Client: The site on this DUF3343 domain-containing protein from Eubacteriales mixes greasy side chains, charges and exposed backbone across helix, loop and strand. How can a nanobody cover the greasy parts while satisfying the polar ones?

The target is: MEKFMFIAFRSREHTVKFFEEMRSRGIVGTVINTPREAEAGCGLSVRFSPRQKNAVLSILERHGFSSFIGVFEATATDGKRFVRPA

The starting nanobody is: QVQLVESGGGSVQAGGSLRLSCVASGDSNILQLFGWFRQAPGKEREGVAALYRNDGKTYYADSVKGRFTVSLDNAKNTVYLQMNSLKPEDTALYYCAASLLNPEDVFDPSNYRYWGQGTQVTVSA

Predicted structure:
């Protein structure tokens, strides 16, 4: 069982900017295609470990991201993925 | 920075109604869950009503079901609590609260990052 989180934006530019803010602060993350299970449309998200949740939320609070959709939790088991809003 | 400011509190006789308002200012588009809590003197803070922004689902404490209604006006970033059929036991300081996340336990105060200053509601017998 694998568990990760991701933060989704309607704007690809905002996703890249958020990722760059994470990198500048030493927060490990990966740009991914937004999982279809989130039903958040076609776009990009930043995947990160649940351990880093508070650090990620801190970036969101300090910087205005008008295209923010939500933070999600994903669990992957046996090739199936379950996604819910975090 | 997000700020929450409550208004609409006051004194009313039992059976009366009040409408509380909570204006969210600043970068409030990041807020995902809104809650109303209350605290009477000498008692612990308790959850009253909650609303998820994304799907509009609402939750109520058993003591207020059928009497209170929570709602959100997204255009004004304002959360309302309509309180009908008020009872003396509803007397309390009422707080608006908000979260960046969508926790399952909407009445746990530790799940809320932002809090207003509170507005007093006093219900006379």
């Amino acid at each position: 069982m694998e568990k990760f989180m991701f933060i989704a934006f309607r704007s690809r530019e905002h996703t890249v900017k958020f990722f760059e803010e994470m990198r500048s602060r030493g927060i490990v993350g990966t740009v991914i295609n937004t999982p279809r299970e989130a039903e958040a449309g076609c776009g990009l998200s930043v995947r990160f470990s649940p351990r880093q949740k508070n650090a990620v939320l801190s970036i969101l609070e300090r910087h205005g991201f008008s295209s923010f959709i939500g933070v999600f939790e994903a669990t992957a088991t046996d090739g199936k993925r379950f996604v819910r809003p975090a | 920075q997000v700020q929450l400011v409550e208004s609409g509190g006051g004194s009313v006789q039992a059976g009366g109604s009040l409408r509380l308002s909570c204006v969210a200012s600043g970068d409030s588009n990041i807020l995902q869950l809104f809650g109303w809590f209350r605290q009477a003197p000498g008692k612990e803070r308790e959850g009253v009503a909650a609303l998820y922004r994304n799907d509009g689902k609402t939750y109520y404490a058993d003591s207020v079901k059928g009497r209170f209604t929570v709602s959100l006006d997204n255009a004004k970033n304002t959360v309302y609590l309509q309180m009908n059929s008020l009872k003396p036991e509803d007397t309390a300081l009422y707080y608006c609260a908000a979260s960046l996340l969508n926790p399952e336990d909407v009445f746990d105060p530790s799940n809320y990052r932002y809090w207003g200053q509170g507005t007093q509601v006093t219900v006379s017998a």

Consultant: Every structure and binding outcome here is computed, with no experimental backing. Numbering runs sequentially along each chain, not by an antibody scheme.

Initially, the binder's CDR1 sets I30 against target L60 and F68, while its N29 hydrogen-bonds to the backbone of target F65. In CDR3, binder L100 touches target L57 and E61, and the binder's L101, N102, R113 and Y114 add further contacts.

Client: In the first round, does L101P with N102R hurt binding?

Consultant: Yes, predicted binding suffers badly. Binder L101 originally nestles against target L57, V71 and A86, with binder N102 on target P85. The variant cannot be placed reliably. Proline may distort the loop, but either mutation could be responsible.

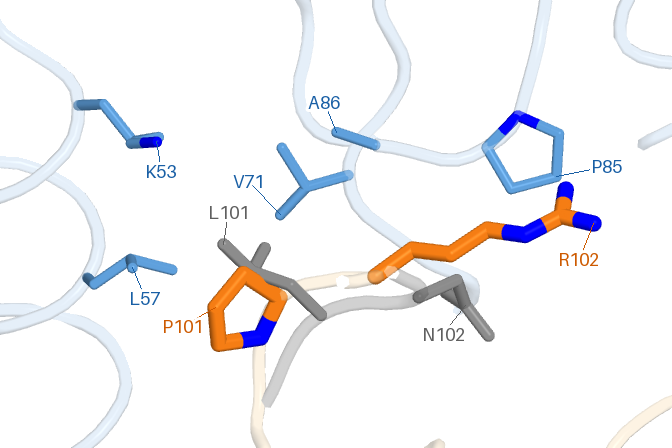
L101P and N102R are laid onto the earlier pose near target L57, V71, P85 and A86, with old side chains gray, new ones orange and target residues blue. In every panel, a dashed line is a polar contact in that particular model; the description keeps to bonds found in a majority of the models.

Client: What is the net effect of D27G, in CDR1?

Consultant: Essentially none is predicted, so the starting sequence remains the working design. The aspartate only grazes target E61 and G64, and glycine makes no lasting contact, suggesting that this aspartate contributes little.

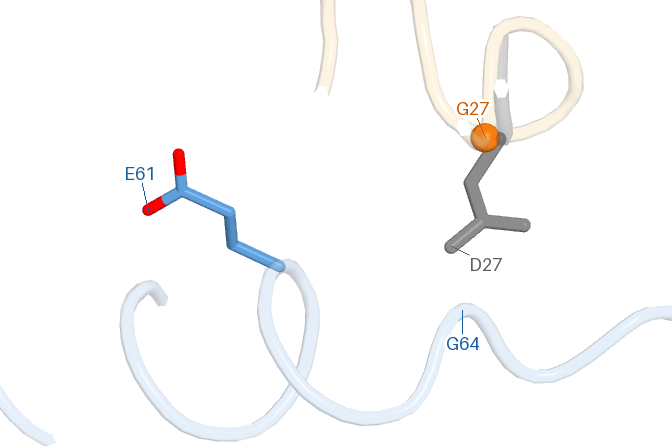
D27G is shown beside target E61 and G64.

Client: Could F107L, in CDR3, boost binding?

Consultant: No, it is predicted to reduce binding. Binder F107 has no stable target contact, yet the variant's placement becomes uncertain. The contacts don't explain this; perhaps the ring supports the loop.

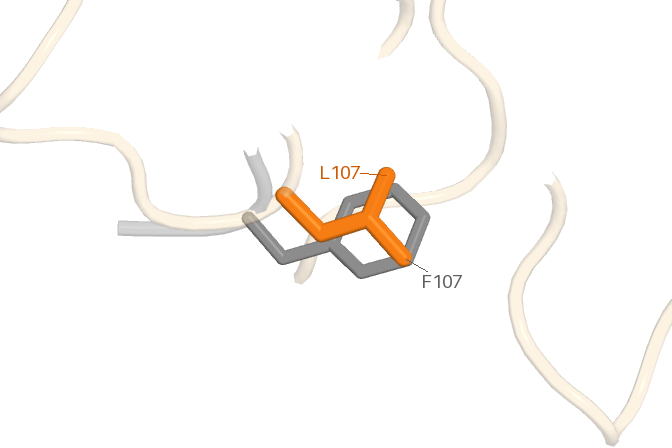
F107L is shown with no target residue close enough to draw.

Client: Will the target be bound less tightly after N102D?

Consultant: Yes, far less tightly in the prediction, with no dependable pose. A neutral amide against target P85 becomes a charge, which is probably costly to shield from water.

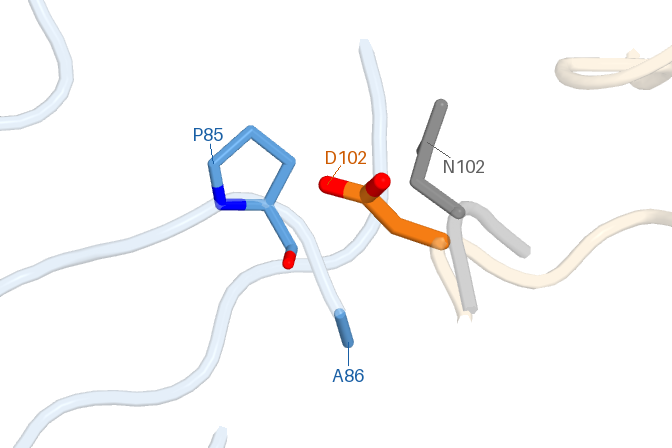
N102D is laid onto the earlier pose beside target P85 and A86.

Client: Does I30F with N102F hurt?

Consultant: Yes, modelled binding falls sharply. Binder I30 rests on target L60 and F68, and binder N102 on target P85, but the variant finds no convincing arrangement. Either ring might be too bulky.

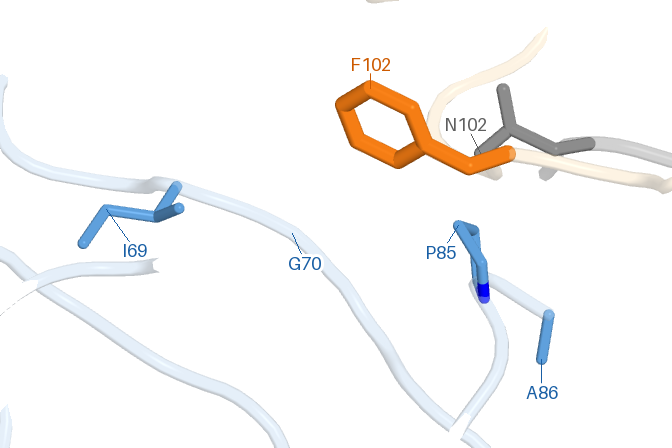
N102F is shown with target I69, G70, P85 and A86.

Client: What does R113Q do overall?

Consultant: It gives a predicted net loss. Binder R113 lies against target E61 and forms a salt bridge with it. Glutamine lacks the positive charge, which may explain why the pose becomes uncertain.

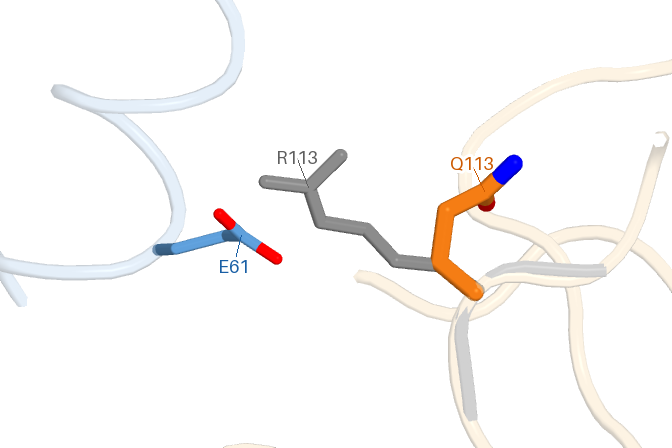
R113Q is laid onto the earlier pose beside target E61.

Client: Could L101D strengthen binding?

Consultant: No, a large drop is predicted, with no trustworthy pose. A carboxylate replaces the leucine touching target L57, V71 and A86, whose nonpolar side chains presumably offer the charge no compensation for lost water.

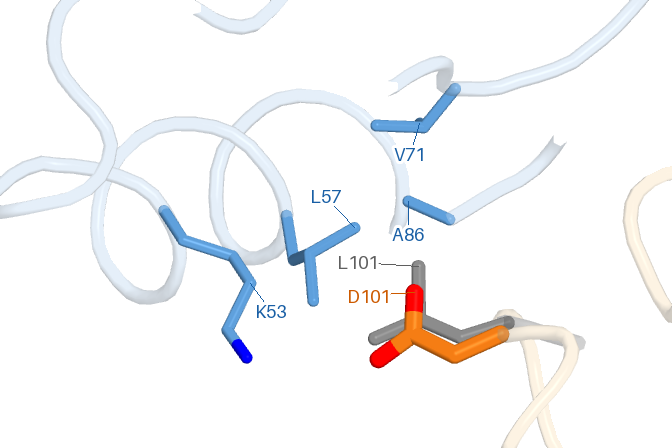
L101D is laid onto the earlier pose among target K53, L57, V71 and A86.

Client: Will E104R with D105E loosen the hold?

Consultant: No, predicted binding tightens, and this becomes the working design. Neither original CDR3 residue touches the target steadily, nor does the new E105. Binder R104 sits near target R84, a like charge, so the contacts don't explain the gain, and neither mutation can be credited alone.

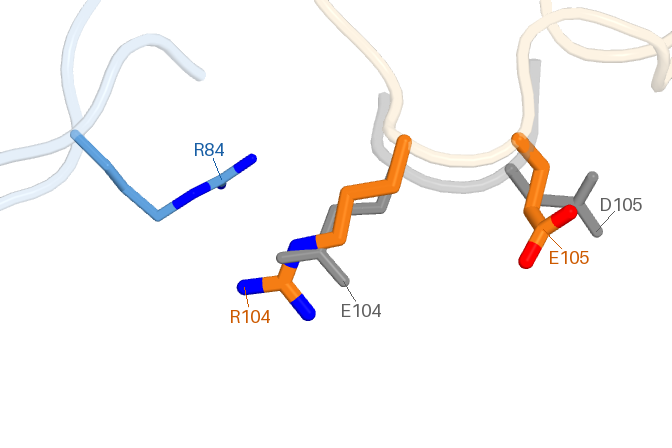
E104R and D105E are shown with target R84.

Client: Does N102D hurt on this new background?

Consultant: Yes, predicted binding again drops steeply. Binder N102 still meets target P85, while the aspartate variant has no reliable placement. Changing the neighbouring charges apparently does not make an acid acceptable here.

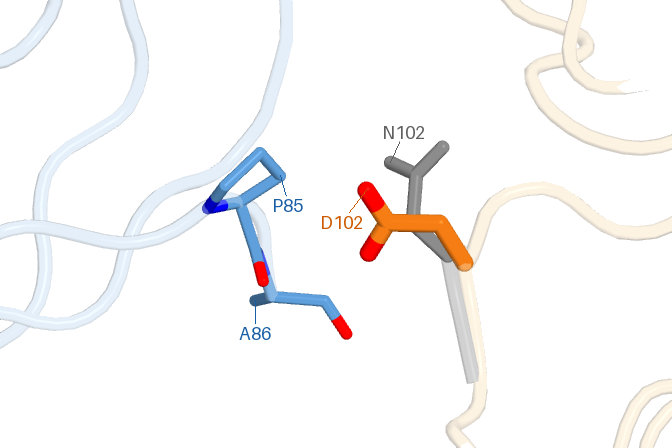
N102D is overlaid on the preceding pose near target P85 and A86.

Client: What is the net effect of N102M?

Consultant: A predicted gain, and it is carried forward. Methionine keeps the contact with target P85. Its flexible, nonpolar chain plausibly suits the proline ring better than an amide or acid does.

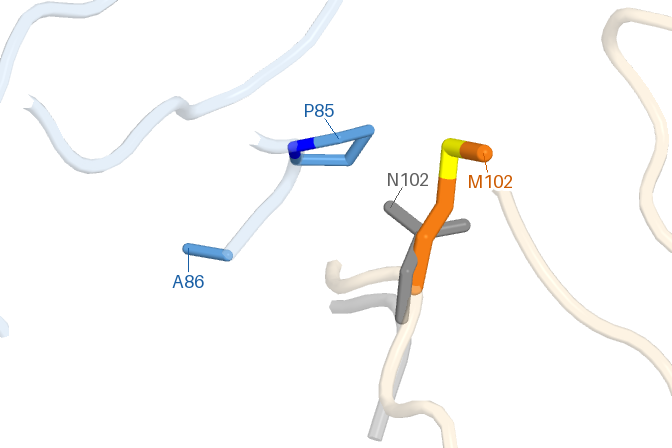
N102M is shown beside target P85 and A86.

Client: Could D27E with Y114D improve binding?

Consultant: No, it is expected to weaken binding greatly. In the working design, binder D27 touches target G64, while binder Y114 lies against and hydrogen-bonds to target E61. The variant has no credible pose. An acid replacing that tyrosine could repel E61, though this round doesn't separate the mutations.

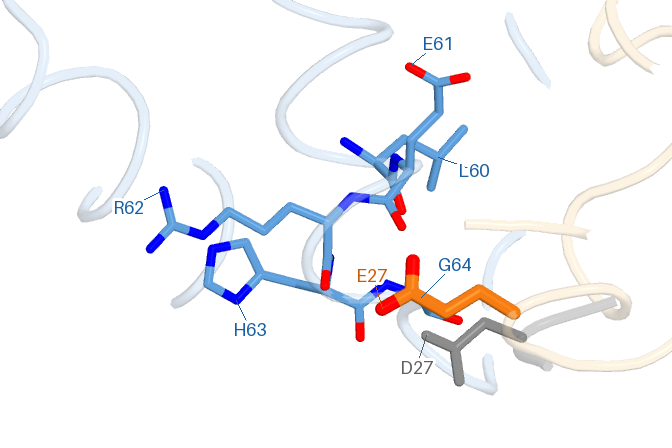
D27E is laid onto the earlier pose beside target L60 through G64.

Client: Will the target be held less tightly after D27H?

Consultant: No, far more tightly by prediction, so H27 joins the working design. Where aspartate touches only target G64, histidine also rests against target H63 and hydrogen-bonds to the backbone of target R62. Its ring seems to supply both surface and a polar partner, which glycine cannot.

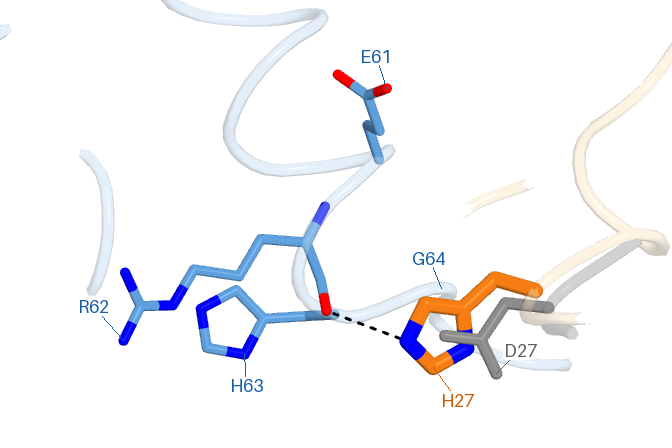
D27H is shown with target E61, R62, H63 and G64.

Client: Does L101F with R104A hurt?

Consultant: Yes, computed binding is much weaker. Phenylalanine keeps target A86 and reaches K53, but loses L57 and V71. Alanine removes the like charge near target R84 and makes no steady contact. Despite new contacts elsewhere, binder H27 loses its hydrogen bond. The larger ring may shift the binder, although R104A could contribute.

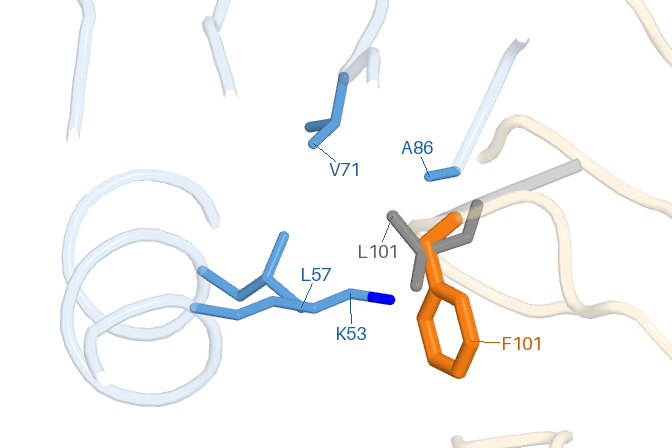
L101F is shown among target K53, L57, V71 and A86.

Client: What is the net result of L101I?

Consultant: A large predicted loss. Isoleucine retains target L57 and A86 but misses V71, while binder R104 comes against target R84. Branching nearer the backbone probably fits poorly despite similar greasiness.

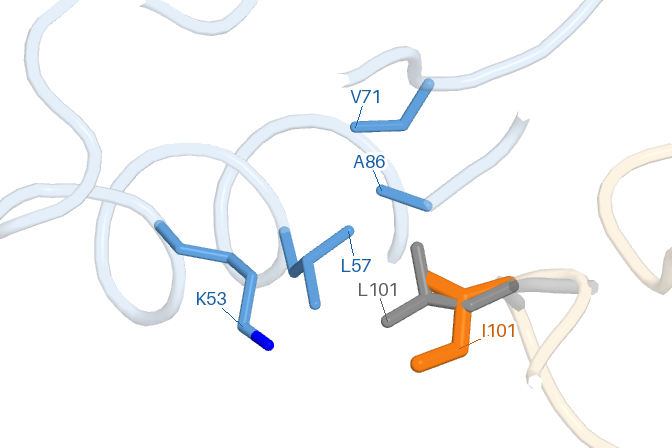
L101I is shown among target K53, L57, V71 and A86.

Client: Could L101V boost binding?

Consultant: No, predicted binding is greatly reduced. Valine touches target L57, V71 and A86, as leucine does, and adds K53, with further contacts appearing elsewhere. Those contacts don't explain the loss; the shorter chain may fill the space less well.

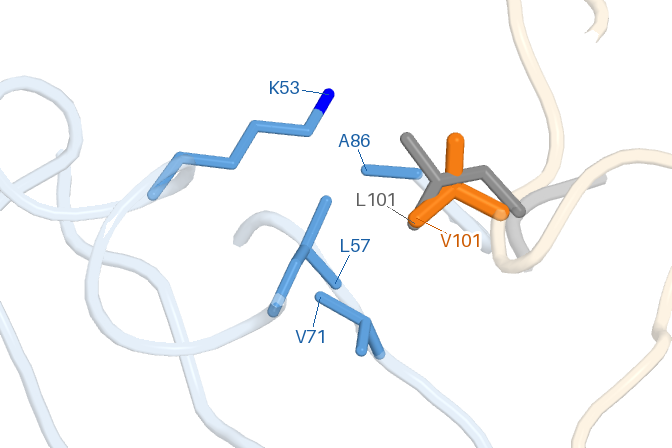
L101V is shown among target K53, L57, V71 and A86.

Client: Will binding be looser after N29T with Q32R, both in CDR1?

Consultant: No, it is modelled as tighter, and both are kept. Binder position 29 gives up its hydrogen bond to target F65 and merely brushes S66. Binder R32 preserves glutamine's contact with target F68 and adds hydrogen bonds to the backbone of F68 and I69. Binder N54 also gains one to that I69 backbone. These bonds may outweigh the lost one, but neither mutation is tested alone.

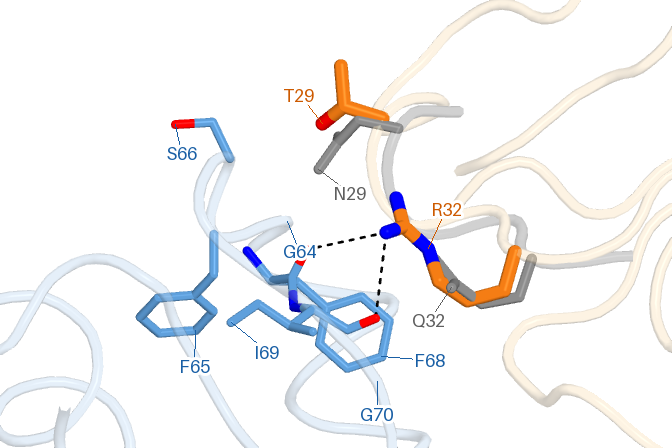
Q32R and N29T are shown near target F65, S66, F68 and I69.

Client: Does N54W, in CDR2, hurt?

Consultant: Yes, predicted binding declines. Tryptophan trades the hydrogen bond to target I69's backbone for contact with target F72, apparently too little compensation.

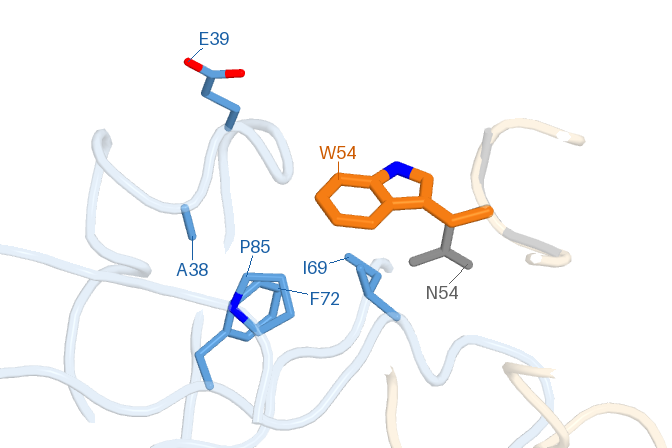
N54W is shown with target residues including I69, F72 and P85.

Client: What is the net effect of L101N?

Consultant: A large loss in modelled binding. The pose changes, with asparagine touching target G70 and hydrogen-bonding to V71's backbone. That polar contact seemingly cannot replace leucine's fit against target L57, V71 and A86.

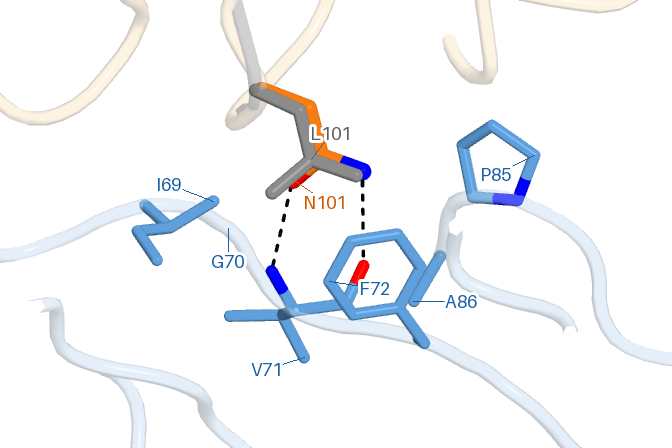
L101N is shown near target G70, V71 and A86, with the old binder laid onto the new pose.

Client: Which design comes out best?

Consultant: The one carrying D27H, N29T, Q32R, N102M, E104R and D105E. Its interface is confidently modelled, and its predicted binding is far better than at the start.

Its sequence is: QVQLVESGGGSVQAGGSLRLSCVASGHSTILRLFGWFRQAPGKEREGVAALYRNDGKTYYADSVKGRFTVSLDNAKNTVYLQMNSLKPEDTALYYCAASLLMPREVFDPSNYRYWGQGTQVTVSA

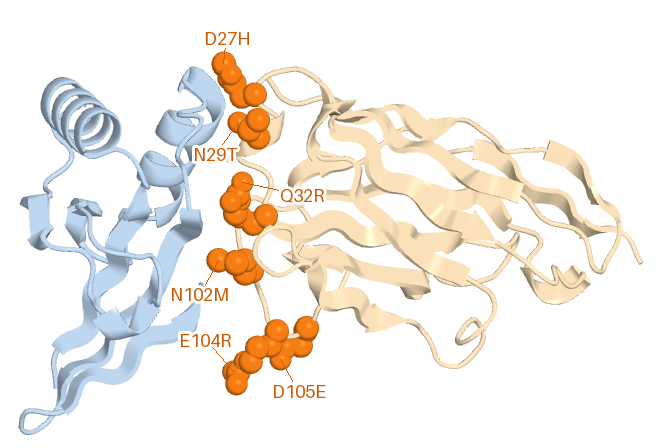
The final complex shows the target in pale blue and the binder in pale orange, with side chains that differ from the start as orange spheres.

Client: So what does this target want from a binder?

Consultant: The predictions favor nonpolar contacts from CDR3: leucine specifically at 101 against target L57, V71 and A86, and methionine at 102 on target P85. Binder I30 and L100 also cover greasy surface, though neither is tested alone.

Around these, they favor hydrogen bonds to the target's backbone from histidine at 27, arginine at 32 and asparagine at 54, with a positive charge at 113 and tyrosine at 114 meeting target E61.

They disfavor an acid at binder 101 or 102, even conservative replacements of L101, tryptophan at 54, and losing the charge at 113. They also favor keeping binder F107, although it makes no steady contact with the target.